Engineering a nanobody against a peptidylprolyl isomerase

The target is a eukaryotic peptidylprolyl isomerase, an enzyme that interconverts the cis and trans forms of peptide bonds preceding proline.

Target sequence: MGYEKEVLAEGSGPTPQKGQTVTVHCTGNLTNPTRKFWSTKDTNTPFSFAIGLGKVIRGWDEGVATMKKGEVARLIMTGDYAYGAAGFPAWGIGPNATLMFEMEVLEIK

Starting nanobody sequence: EVQLLESGGGEVQPGGSLRLSCAASGFTISSSDVHWYRQAPGKQREWVSTILINGKIRYAESVKGRFTISRDNAKNTLYLQMSSLRAEDTAVYYCARIHIGRINPSVWGQGTLVTVKP

A model of the two together, with the target as the first chain:
Amino acid sequence: MGYEKEVLAEGSGPTPQKGQTVTVHCTGNLTNPTRKFWSTKDTNTPFSFAIGLGKVIRGWDEGVATMKKGEVARLIMTGDYAYGAAGFPAWGIGPNATLMFEMEVLEIK
Amino acid sequence: EVQLLESGGGEVQPGGSLRLSCAASGFTISSSDVHWYRQAPGKQREWVSTILINGKIRYAESVKGRFTISRDNAKNTLYLQMSSLRAEDTAVYYCARIHIGRINPSVWGQGTLVTVKP
């Protein structure tokens, strides 16, 4: 299945090219039921990563690649696009958990 | 460059205690999500405990109540206080920095061996 995207606020300009550094605000949620497990806003510290290079979970690499600067979207991703069978126990993410990330693209460089 | 150096391992009797240290360089412990992992001989590396940037702490069920994670921001050092040690705690212990969204830590330390004698 991969991921689904719901745009909450439109951005402008081009989407990121492979290898560019994207800076985001992001809130991560478990699903069924929805429950926040982490947010960059909790520490007011945006997160930066090089997109399209497999350095982050697949749903981020593919989902954020469709987003423009200033865009806010919900990305809902199945486990195989997130942490898979291993999960990420440090964050309470169980095996094959479906995750929802509310992403805001702050900068593309 | 990011480096992690674990220390404090050794031999201990069942029921004993040890305190592990992880000195960090190239990044600030207080600005990172930092973790302890361990790997027993012939087994896969497993998560032990985490202290998040905001101070929230989590433990694997197998160590809950026996291990305590902490950090000293002035020394840029992560700690794991282990008590009530058991034979199954015998492993090489590693610290790591891993942010949510990332797949792997940027670097693992060389580890420190903890041996709980039968």
């Amino acid at each position: 299945m991969g991921y689904e995207k719901e745009v909450l606020a439109e951005g402008s300009g081009p989407t990121p090219q492979k290898g560019q550094t994207v800076t985001v605000h992001c809130t991560g949620n478990l699903t069924n039921p929805t429950r926040k497990f982490w947010s960059t806003k909790d520490t007011n510290t945006p997160f930066s990563f090089a997109i399209g290079l497999g350095k982050v979970i697949r749903g981020w690499d593919e989902g954020v690649a469709t987003m423009k600067k200033g865009e806010v979207a919900r990305l809902i991703m199945t486990g195989d696009y997130a942490y898979g069978a291993a999960g990420f126990p440090a964050w309470g993410i169980g095996p094959n958990a479906t995750l929802m990330f509310e992403m805001e693209v702050l900068e593309i460089k | 460059e990011v480096q992690l150096l674990e220390s404090g391992g050794g031999e201990v009797q069942p029921g004993g205690s040890l305190r592990l240290s992880c000195a960090a360089s190239g990044f600030t412990i207080s600005s990172s999500d930092v973790h302890w992992y361990r790997q027993a001989p012939g087994k896969q590396r497993e998560w032990v405990s985490t202290i998040l940037i905001n101070g929230k702490i989590r433990y694997a069920e197998s160590v809950k109540g026996r291990f305590t994670i902490s950090r000293d921001n002035a020394k840029n050092t992560l700690y794991l206080q282990m008590s009530s040690l058991r034979a199954e705690d015998t492993a090489v212990y590693y610290c790591a920095r891993i942010h949510i969204g990332r797949i792997n830590p940027s670097v693992w330390g060389q580890g420190t061996l903890v041996t709980v004698k039968p």

The site on the target is rich in aromatic residues. Strands contribute Phe37, Trp38, Phe47 and Phe101, helices contribute Trp60, Tyr83 and the Pro89 to Trp91 segment, and loops add Phe88 and the stretch from Gly54 to Ile57. The starting nanobody meets this surface with residues 98 to 103 of its third complementarity-determining region (CDR3), while its CDR2 and framework Trp47 lie against target Pro89 to Trp91. Numbering is sequential along each chain and follows no antibody scheme.

All structures and changes in binding described here come from computation, not from measurement. Each round mutates the reference, the best nanobody so far, which is initially the starting sequence.

1. The CDR3 mutations H99G/I100L/I103V are predicted to destabilize the complex greatly. In the reference, His99 lies against target Trp38 and Phe47, Ile100 sits among target Phe37, Trp38, Tyr83, Phe88 and Trp91, and Ile103 covers target Lys55 to Ile57. The mutant cannot be placed reliably on the target. Lost packing and a more flexible loop are plausible causes, but the three effects cannot be separated.

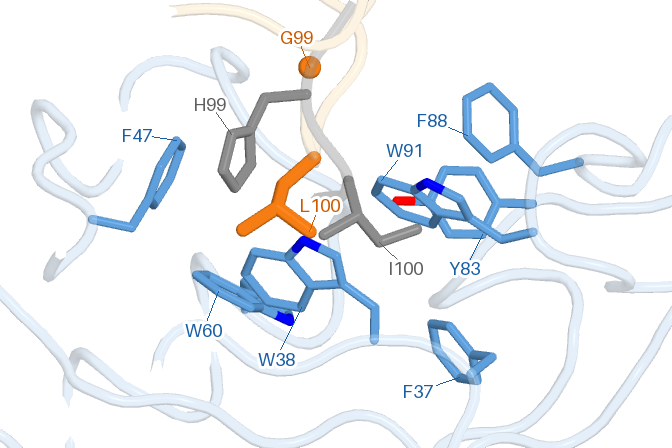
I100L and H99G are shown with old side chains in gray, new ones in orange and target residues, including Trp38, Phe47 and Trp91, in blue. Throughout, dashed lines are the polar contacts of just the one model drawn; some don't hold up in repeat predictions, and the text doesn't count them.

2. I100L/G101A/R102D gives a poorer predicted binder. Ala101 reaches target Phe47 and Trp60 but lacks the backbone hydrogen bonds that glycine makes to target Ile57 and Tyr83. Asp102 loses arginine's bond to the target Ser48 backbone. Leu100 keeps the same aromatic neighbors and adds a backbone bond to target Tyr83, which apparently does not compensate.

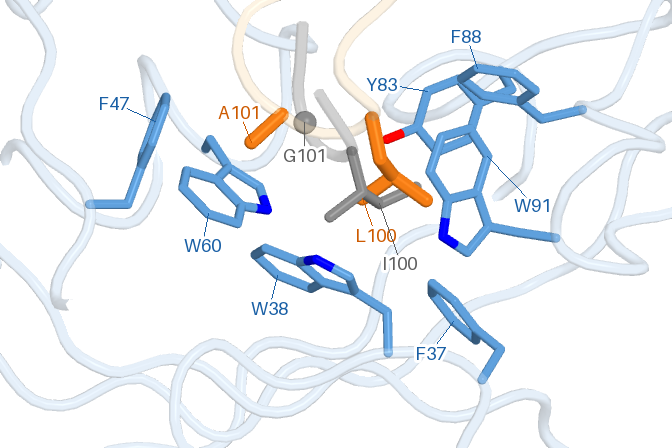
I100L and G101A are shown with target Phe47, Trp60, Tyr83 and nearby aromatic residues.

3. I98V, in CDR3, is predicted to bind worse. Both isoleucine and valine touch target Phe88, so the contact partner is unchanged. Valine is one carbon smaller and may cover the ring less completely.

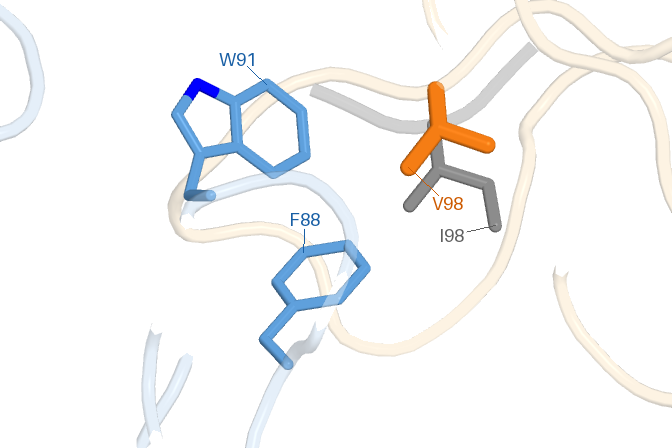
I98V is shown beside target Phe88 and Trp91.

4. T50G/H99P/I100L ranks lower than the reference. Glycine at CDR2 position 50 gives up threonine's contact with target Ala90, and Pro99 keeps target Phe47 but loses Trp38. Leu100 exchanges target Tyr83 for Phe101. New contacts from nanobody Leu52 to target Ala90 and from nanobody Asn54 to target Trp91 suggest that CDR2 settles differently, without net benefit.

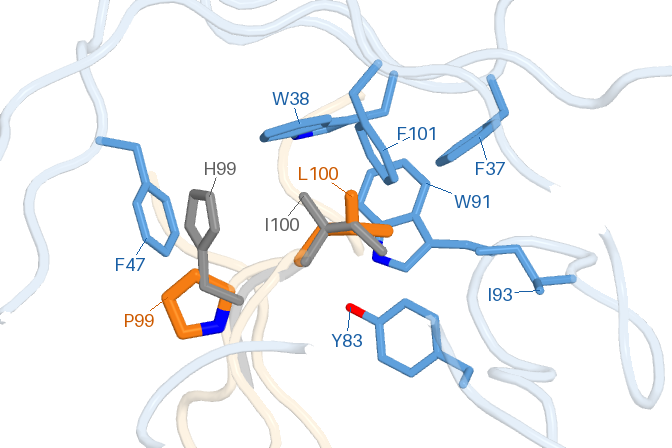
I100L and H99P are shown with target residues including Trp38, Phe47, Tyr83 and Phe101.

5. I100L on its own is predicted to be harmful. Leucine retains target Phe37, Trp38 and Trp91 and reaches target Phe101, but leaves Tyr83 and Phe88. Because the two side chains are isomers, the difference probably lies in shape: in this version of the loop, isoleucine's branch near the backbone seems to fit better.

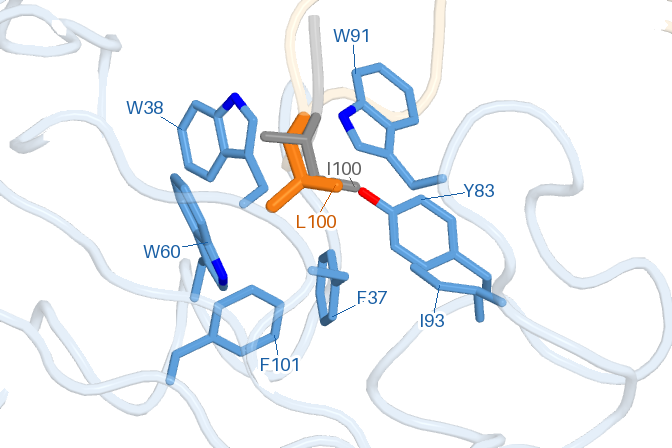
I100L is shown among target residues including Phe37, Trp38, Tyr83, Trp91 and Phe101.

6. The CDR2 mutation R58F is predicted to bind far worse. Arg58 hydrogen-bonds to the backbone of target Pro89 and Ala90 and rests against Ala90 and Trp91, whereas the mutant has no dependable modelled position. Phenylalanine's side chain cannot donate hydrogen bonds to backbone carbonyls, so the mutation probably removes a polar anchor.

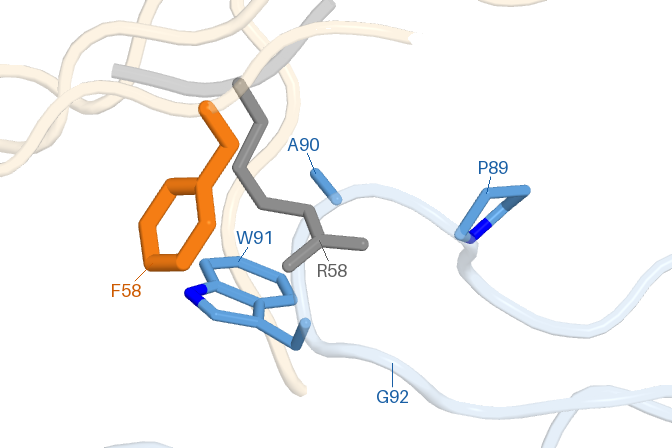
R58F is shown beside target Pro89, Ala90, Trp91 and Gly92.

7. I103S, in CDR3, is predicted to be harmless but no improvement, and the reference stays. Isoleucine lies across target Lys55, Val56 and Ile57. Serine still touches Val56 and forms hydrogen bonds to the target backbone at Gly54 and Val56, while its own backbone pairs with that of Lys55. Polar bonds appear to make up for the lost nonpolar surface.

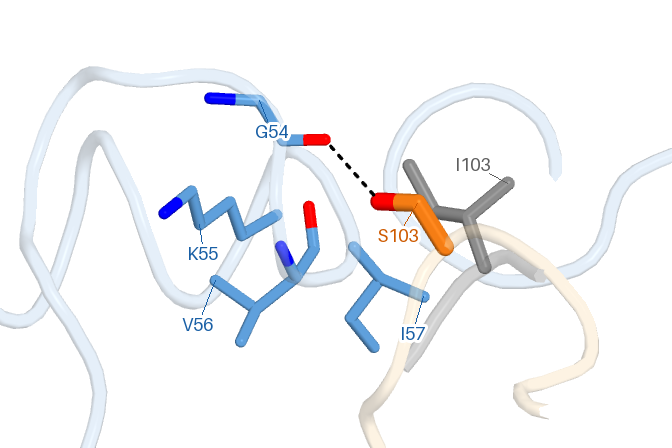
I103S is shown along target Gly54, Lys55, Val56 and Ile57.

8. R102S, next door in CDR3, is predicted to destabilize the complex. Serine keeps the backbone bond to target Tyr83 but loses arginine's contact with target Phe47 and its bond to the Ser48 backbone, presumably for lack of reach. Other contacts shift too: nanobody Asp33 now hydrogen-bonds to target Trp38 and Trp91, while nanobody Leu52 leaves Trp91.

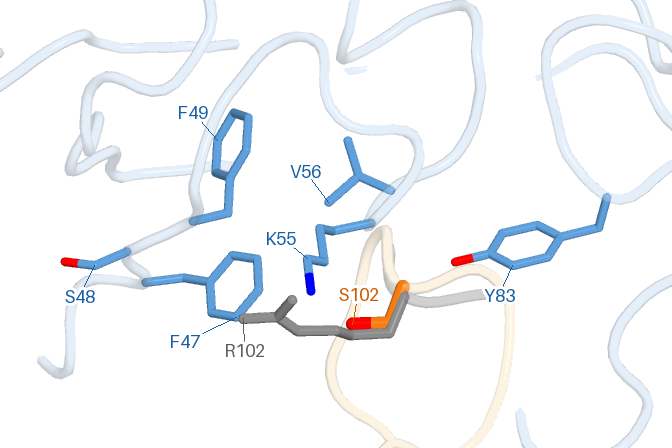
R102S is shown with target residues including Phe47, Ser48 and Tyr83.

9. G101I, in CDR3, is predicted to stabilize the complex and becomes the reference. Glycine offers only backbone hydrogen bonds, to target Ile57 and Tyr83. Isoleucine preserves the Ile57 bond and nestles against target Trp38, Phe47, Val56, Trp60 and Phe101, while the backbone of nanobody Ile100 now bonds to Tyr83. The likely gain comes from filling a vacant hydrophobic pocket while keeping the backbone pairing.

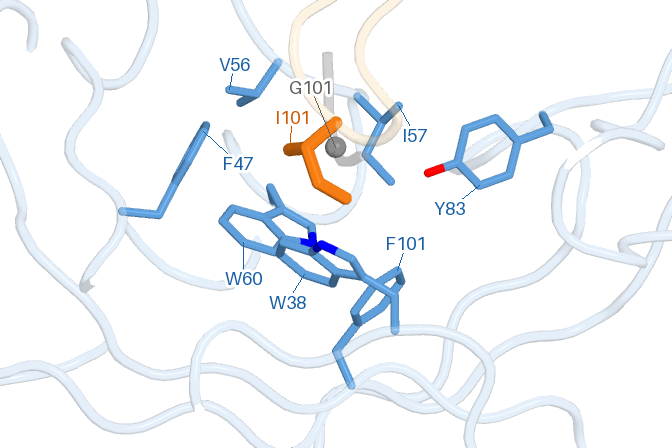
G101I is shown with target residues including Trp38, Phe47, Val56, Ile57, Trp60 and Phe101.

10. N104D ranks about level with the reference and is not kept. Asparagine and aspartate at this CDR3 position both merely graze target Lys55. A negative charge might be expected to attract the lysine, but the contact seems too peripheral to matter.

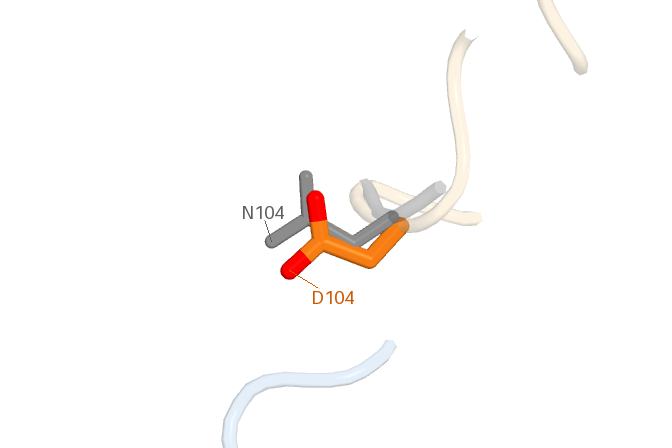
N104D is shown with no target residue near enough to be drawn.

11. I100Y yields a much poorer predicted binder. Ile100 is surrounded by target Phe37, Trp38, Tyr83, Phe88 and Trp91, and with tyrosine no convincing bound arrangement emerges. An aromatic lining does not necessarily welcome another ring, and this space is probably too tight for one.

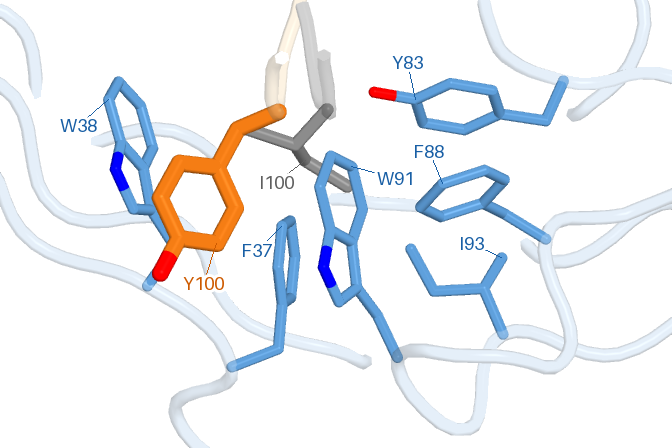
I100Y is shown among target residues including Phe37, Trp38, Tyr83, Phe88 and Trp91.

12. H99Q/I101D/R102G is predicted to be very harmful. All three original CDR3 residues touch target Phe47, with Ile101 filling the pocket and Arg102 bonding to the target Ser48 backbone. The mutant's placement is too uncertain to assign contacts. Burying aspartate's charge in a hydrophobic pocket should be costly, although losing the arginine may also contribute.

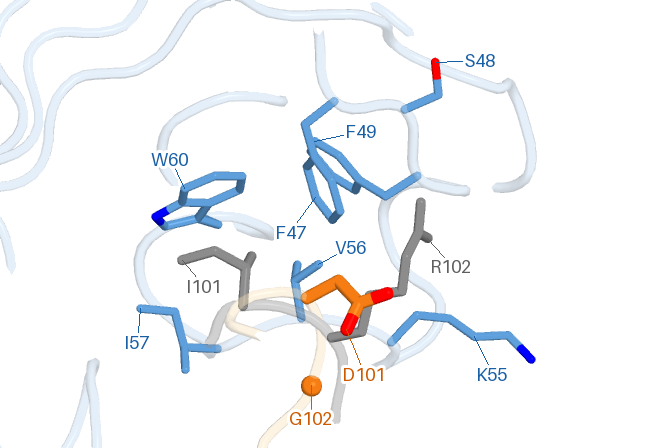
I101D and R102G are shown with target residues including Phe47, Ser48, Val56 and Trp60.

13. I98A/I100P/S106D, all in CDR3, ranks far lower. Ala98 no longer reaches target Phe88. Pro100 keeps the backbone bond to target Tyr83 but stops packing against that residue and Phe37. Position 106 has no lasting target contact as serine or aspartate. Reduced packing is a reasonable explanation, though an indirect effect of the new charge cannot be excluded.

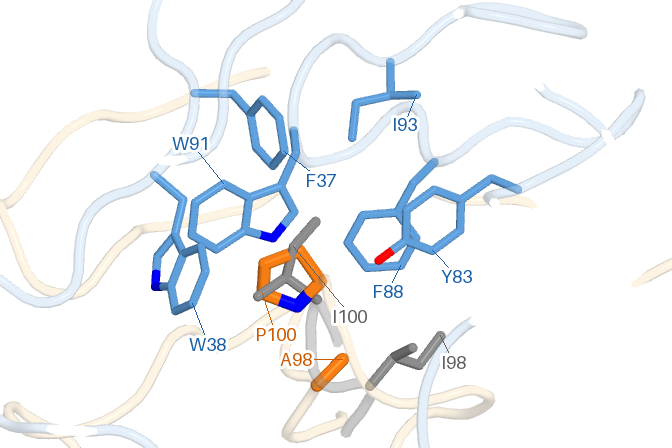
I100P and I98A are shown with target residues including Phe37, Tyr83 and Phe88.

14. L52V, in CDR2, is predicted to bind better and joins G101I in the reference. Leucine and valine both rest on target Trp91, so the contacts do not explain the improvement.

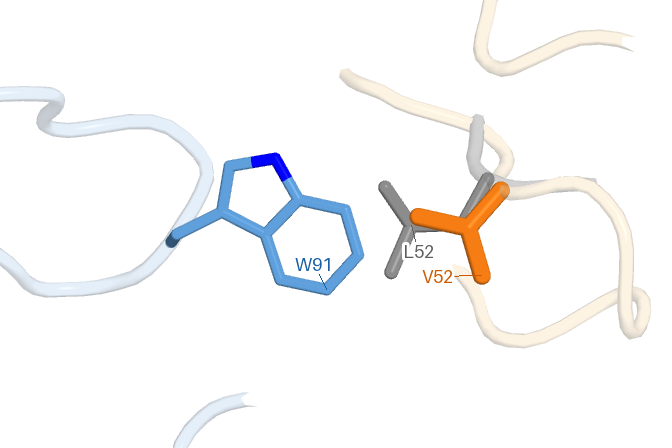
L52V is shown beside target Trp91.

15. H35M/I100W/R102F is predicted to destabilize the complex severely. In the reference, CDR1 His35 touches target Phe88, Ile100 occupies the adjoining aromatic cluster, and Arg102 engages target Phe47 and Ser48. No reliable complex is obtained for the mutant. Tryptophan may overcrowd position 100, as tyrosine seems to, and phenylalanine cannot reproduce arginine's side-chain hydrogen bonding, but neither effect is isolated.

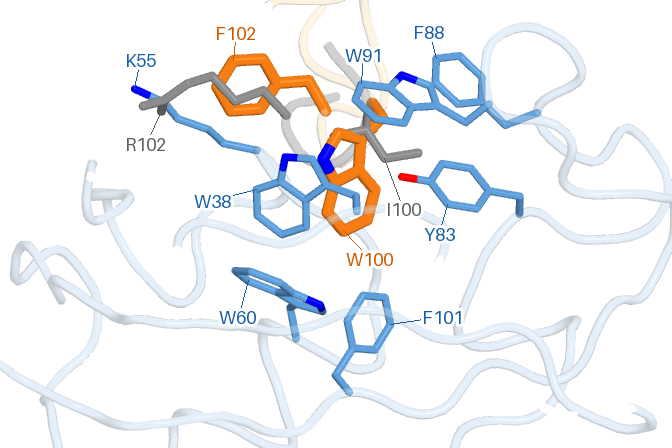
I100W and R102F are shown with target residues including Trp38, Tyr83, Phe88 and Trp91.

16. D33A/R58S/I100T is a far poorer predicted binder. Asp33 only brushes target Trp91, whereas Arg58 lies against that ring and bonds to the target Ala90 backbone. The mutant finds no well-defined binding position. Serine is probably too short to replace the arginine, and threonine would bring a hydroxyl among the rings surrounding Ile100.

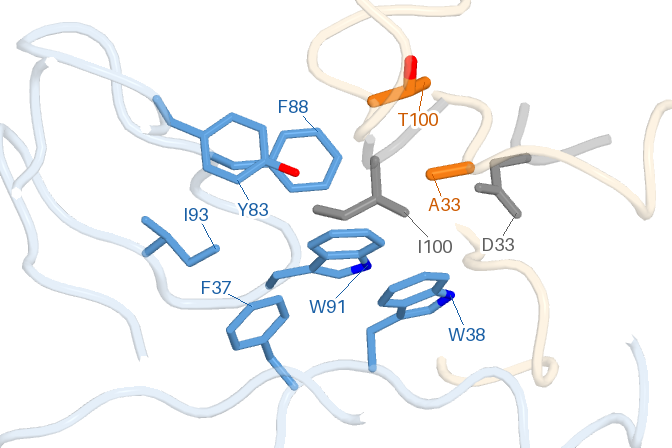
I100T and D33A are shown with target residues including Trp38, Phe88 and Trp91.

17. The CDR1 mutation D33L is predicted to be strongly harmful. Where aspartate hardly meets target Trp91, leucine packs against both Trp91 and Phe88. These added contacts do not account for the result, and they show that more hydrophobic contact need not mean better predicted binding.

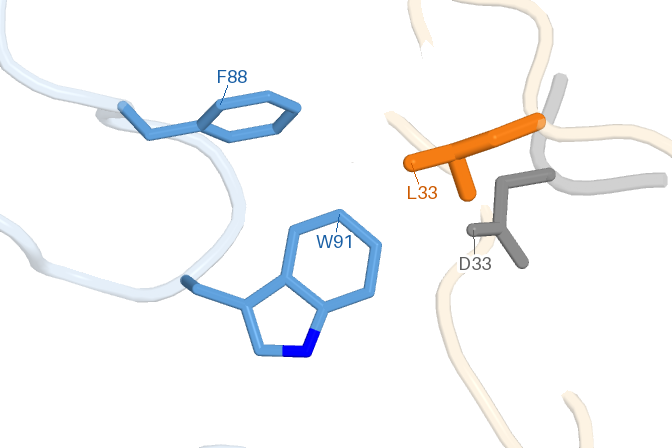
D33L is shown beside target Phe88 and Trp91.

18. N54K/I100V/I101Y is predicted to bind much worse. In CDR2, Lys54 trades asparagine's contact with target Thr43 for a bond to the target Asp42 backbone. Val100 loses target Phe37, and Tyr101 loses target Val56, Phe101 and the backbone pairing with Ile57. Nanobody Ile103 also releases target Lys55, and nanobody His99 leaves target Phe47. The pattern suggests that tyrosine's bulk displaces CDR3, though the other mutations may share responsibility.

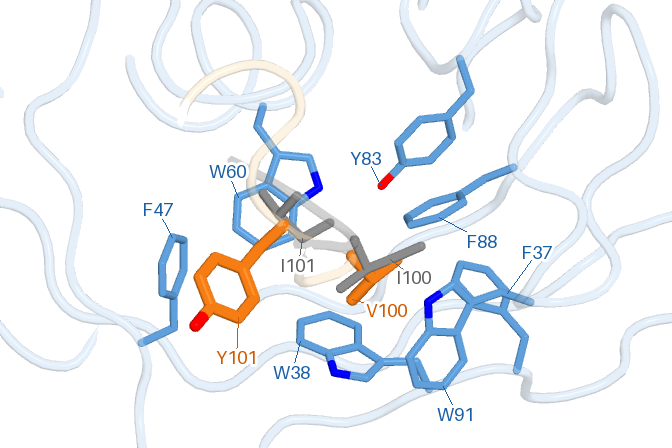
I101Y and I100V are shown with target residues including Phe37, Trp38, Phe47 and Trp60.

19. V52F/H99Y/I100L ranks higher and becomes the reference. Phe52 keeps valine's contact with target Trp91 and adds Ala90, while nanobody Arg58 leaves Trp91. Tyr99 gives up histidine's contact with target Phe47 and only skims Phe88. Leu100 keeps isoleucine's packing partners and adds target Tyr83, whose hydrogen bond passes to the backbone of nanobody Ile101. Since I100L alone ranks lower in round 5, either its new surroundings suit it better or the accompanying mutations outweigh its cost. No single mutation can be credited.

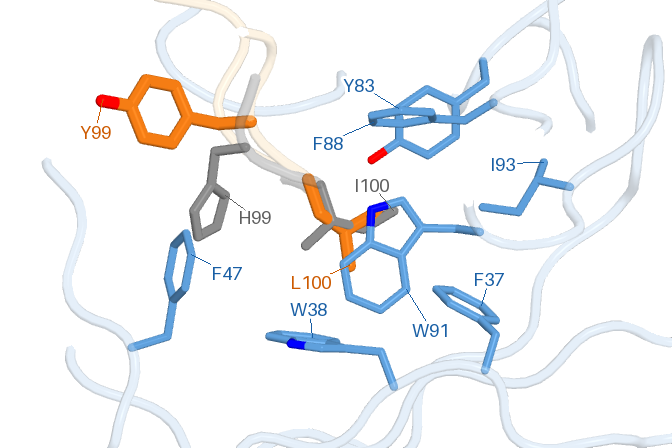
I100L and H99Y are shown with target residues including Phe47, Tyr83, Phe88 and Trp91.

The best design overall is that of round 19. It carries L52F/H99Y/I100L/G101I relative to the starting nanobody and is predicted to bind far better.

Final nanobody sequence: EVQLLESGGGEVQPGGSLRLSCAASGFTISSSDVHWYRQAPGKQREWVSTIFINGKIRYAESVKGRFTISRDNAKNTLYLQMSSLRAEDTAVYYCARIYLIRINPSVWGQGTLVTVKP

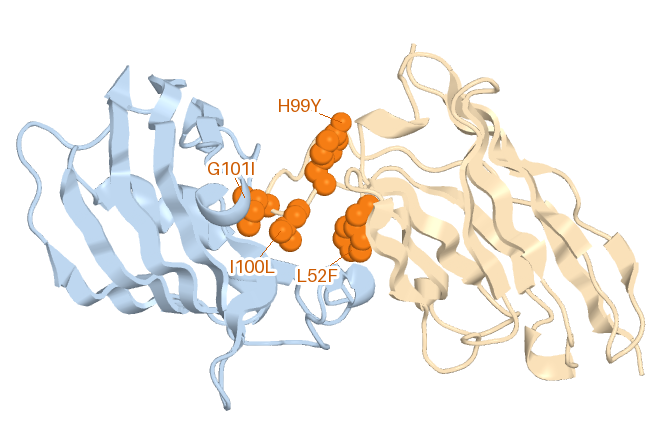
The whole final complex is shown with the target in pale blue, the nanobody in pale orange and the side chains that differ from the start as orange spheres.

Against this target, the predictions favor adjacent branched aliphatic side chains in CDR3. Isoleucine at nanobody position 101 fills the pocket formed by target Trp38, Phe47, Val56, Trp60 and Phe101 while pairing with the Ile57 backbone. Position 100 fits among target Phe37, Trp38, Tyr83, Phe88 and Trp91 as isoleucine or, in the final combination, leucine.

Around this core, the predictions favor arginines at nanobody positions 58 and 102, which hydrogen-bond to the target backbone at Pro89 and Ala90 and at Ser48, respectively. Nanobody position 98 prefers isoleucine to valine against target Phe88. Position 52 presents a hydrophobic side chain to target Trp91, with valine preferred to leucine and phenylalanine present in the best combination. There is more freedom at nanobody positions 103 and 104, which tolerate serine and aspartate, respectively.

The single mutations most strongly disfavored are tyrosine at nanobody position 100, phenylalanine at 58 and leucine at 33. Combined mutations argue, less directly, against tryptophan, proline, threonine or valine at 100 and against a charge or a large ring at 101. Overall, the predictions favor filling the target's aromatic pockets with aliphatic side chains of matching size while preserving the hydrogen bonds to its backbone.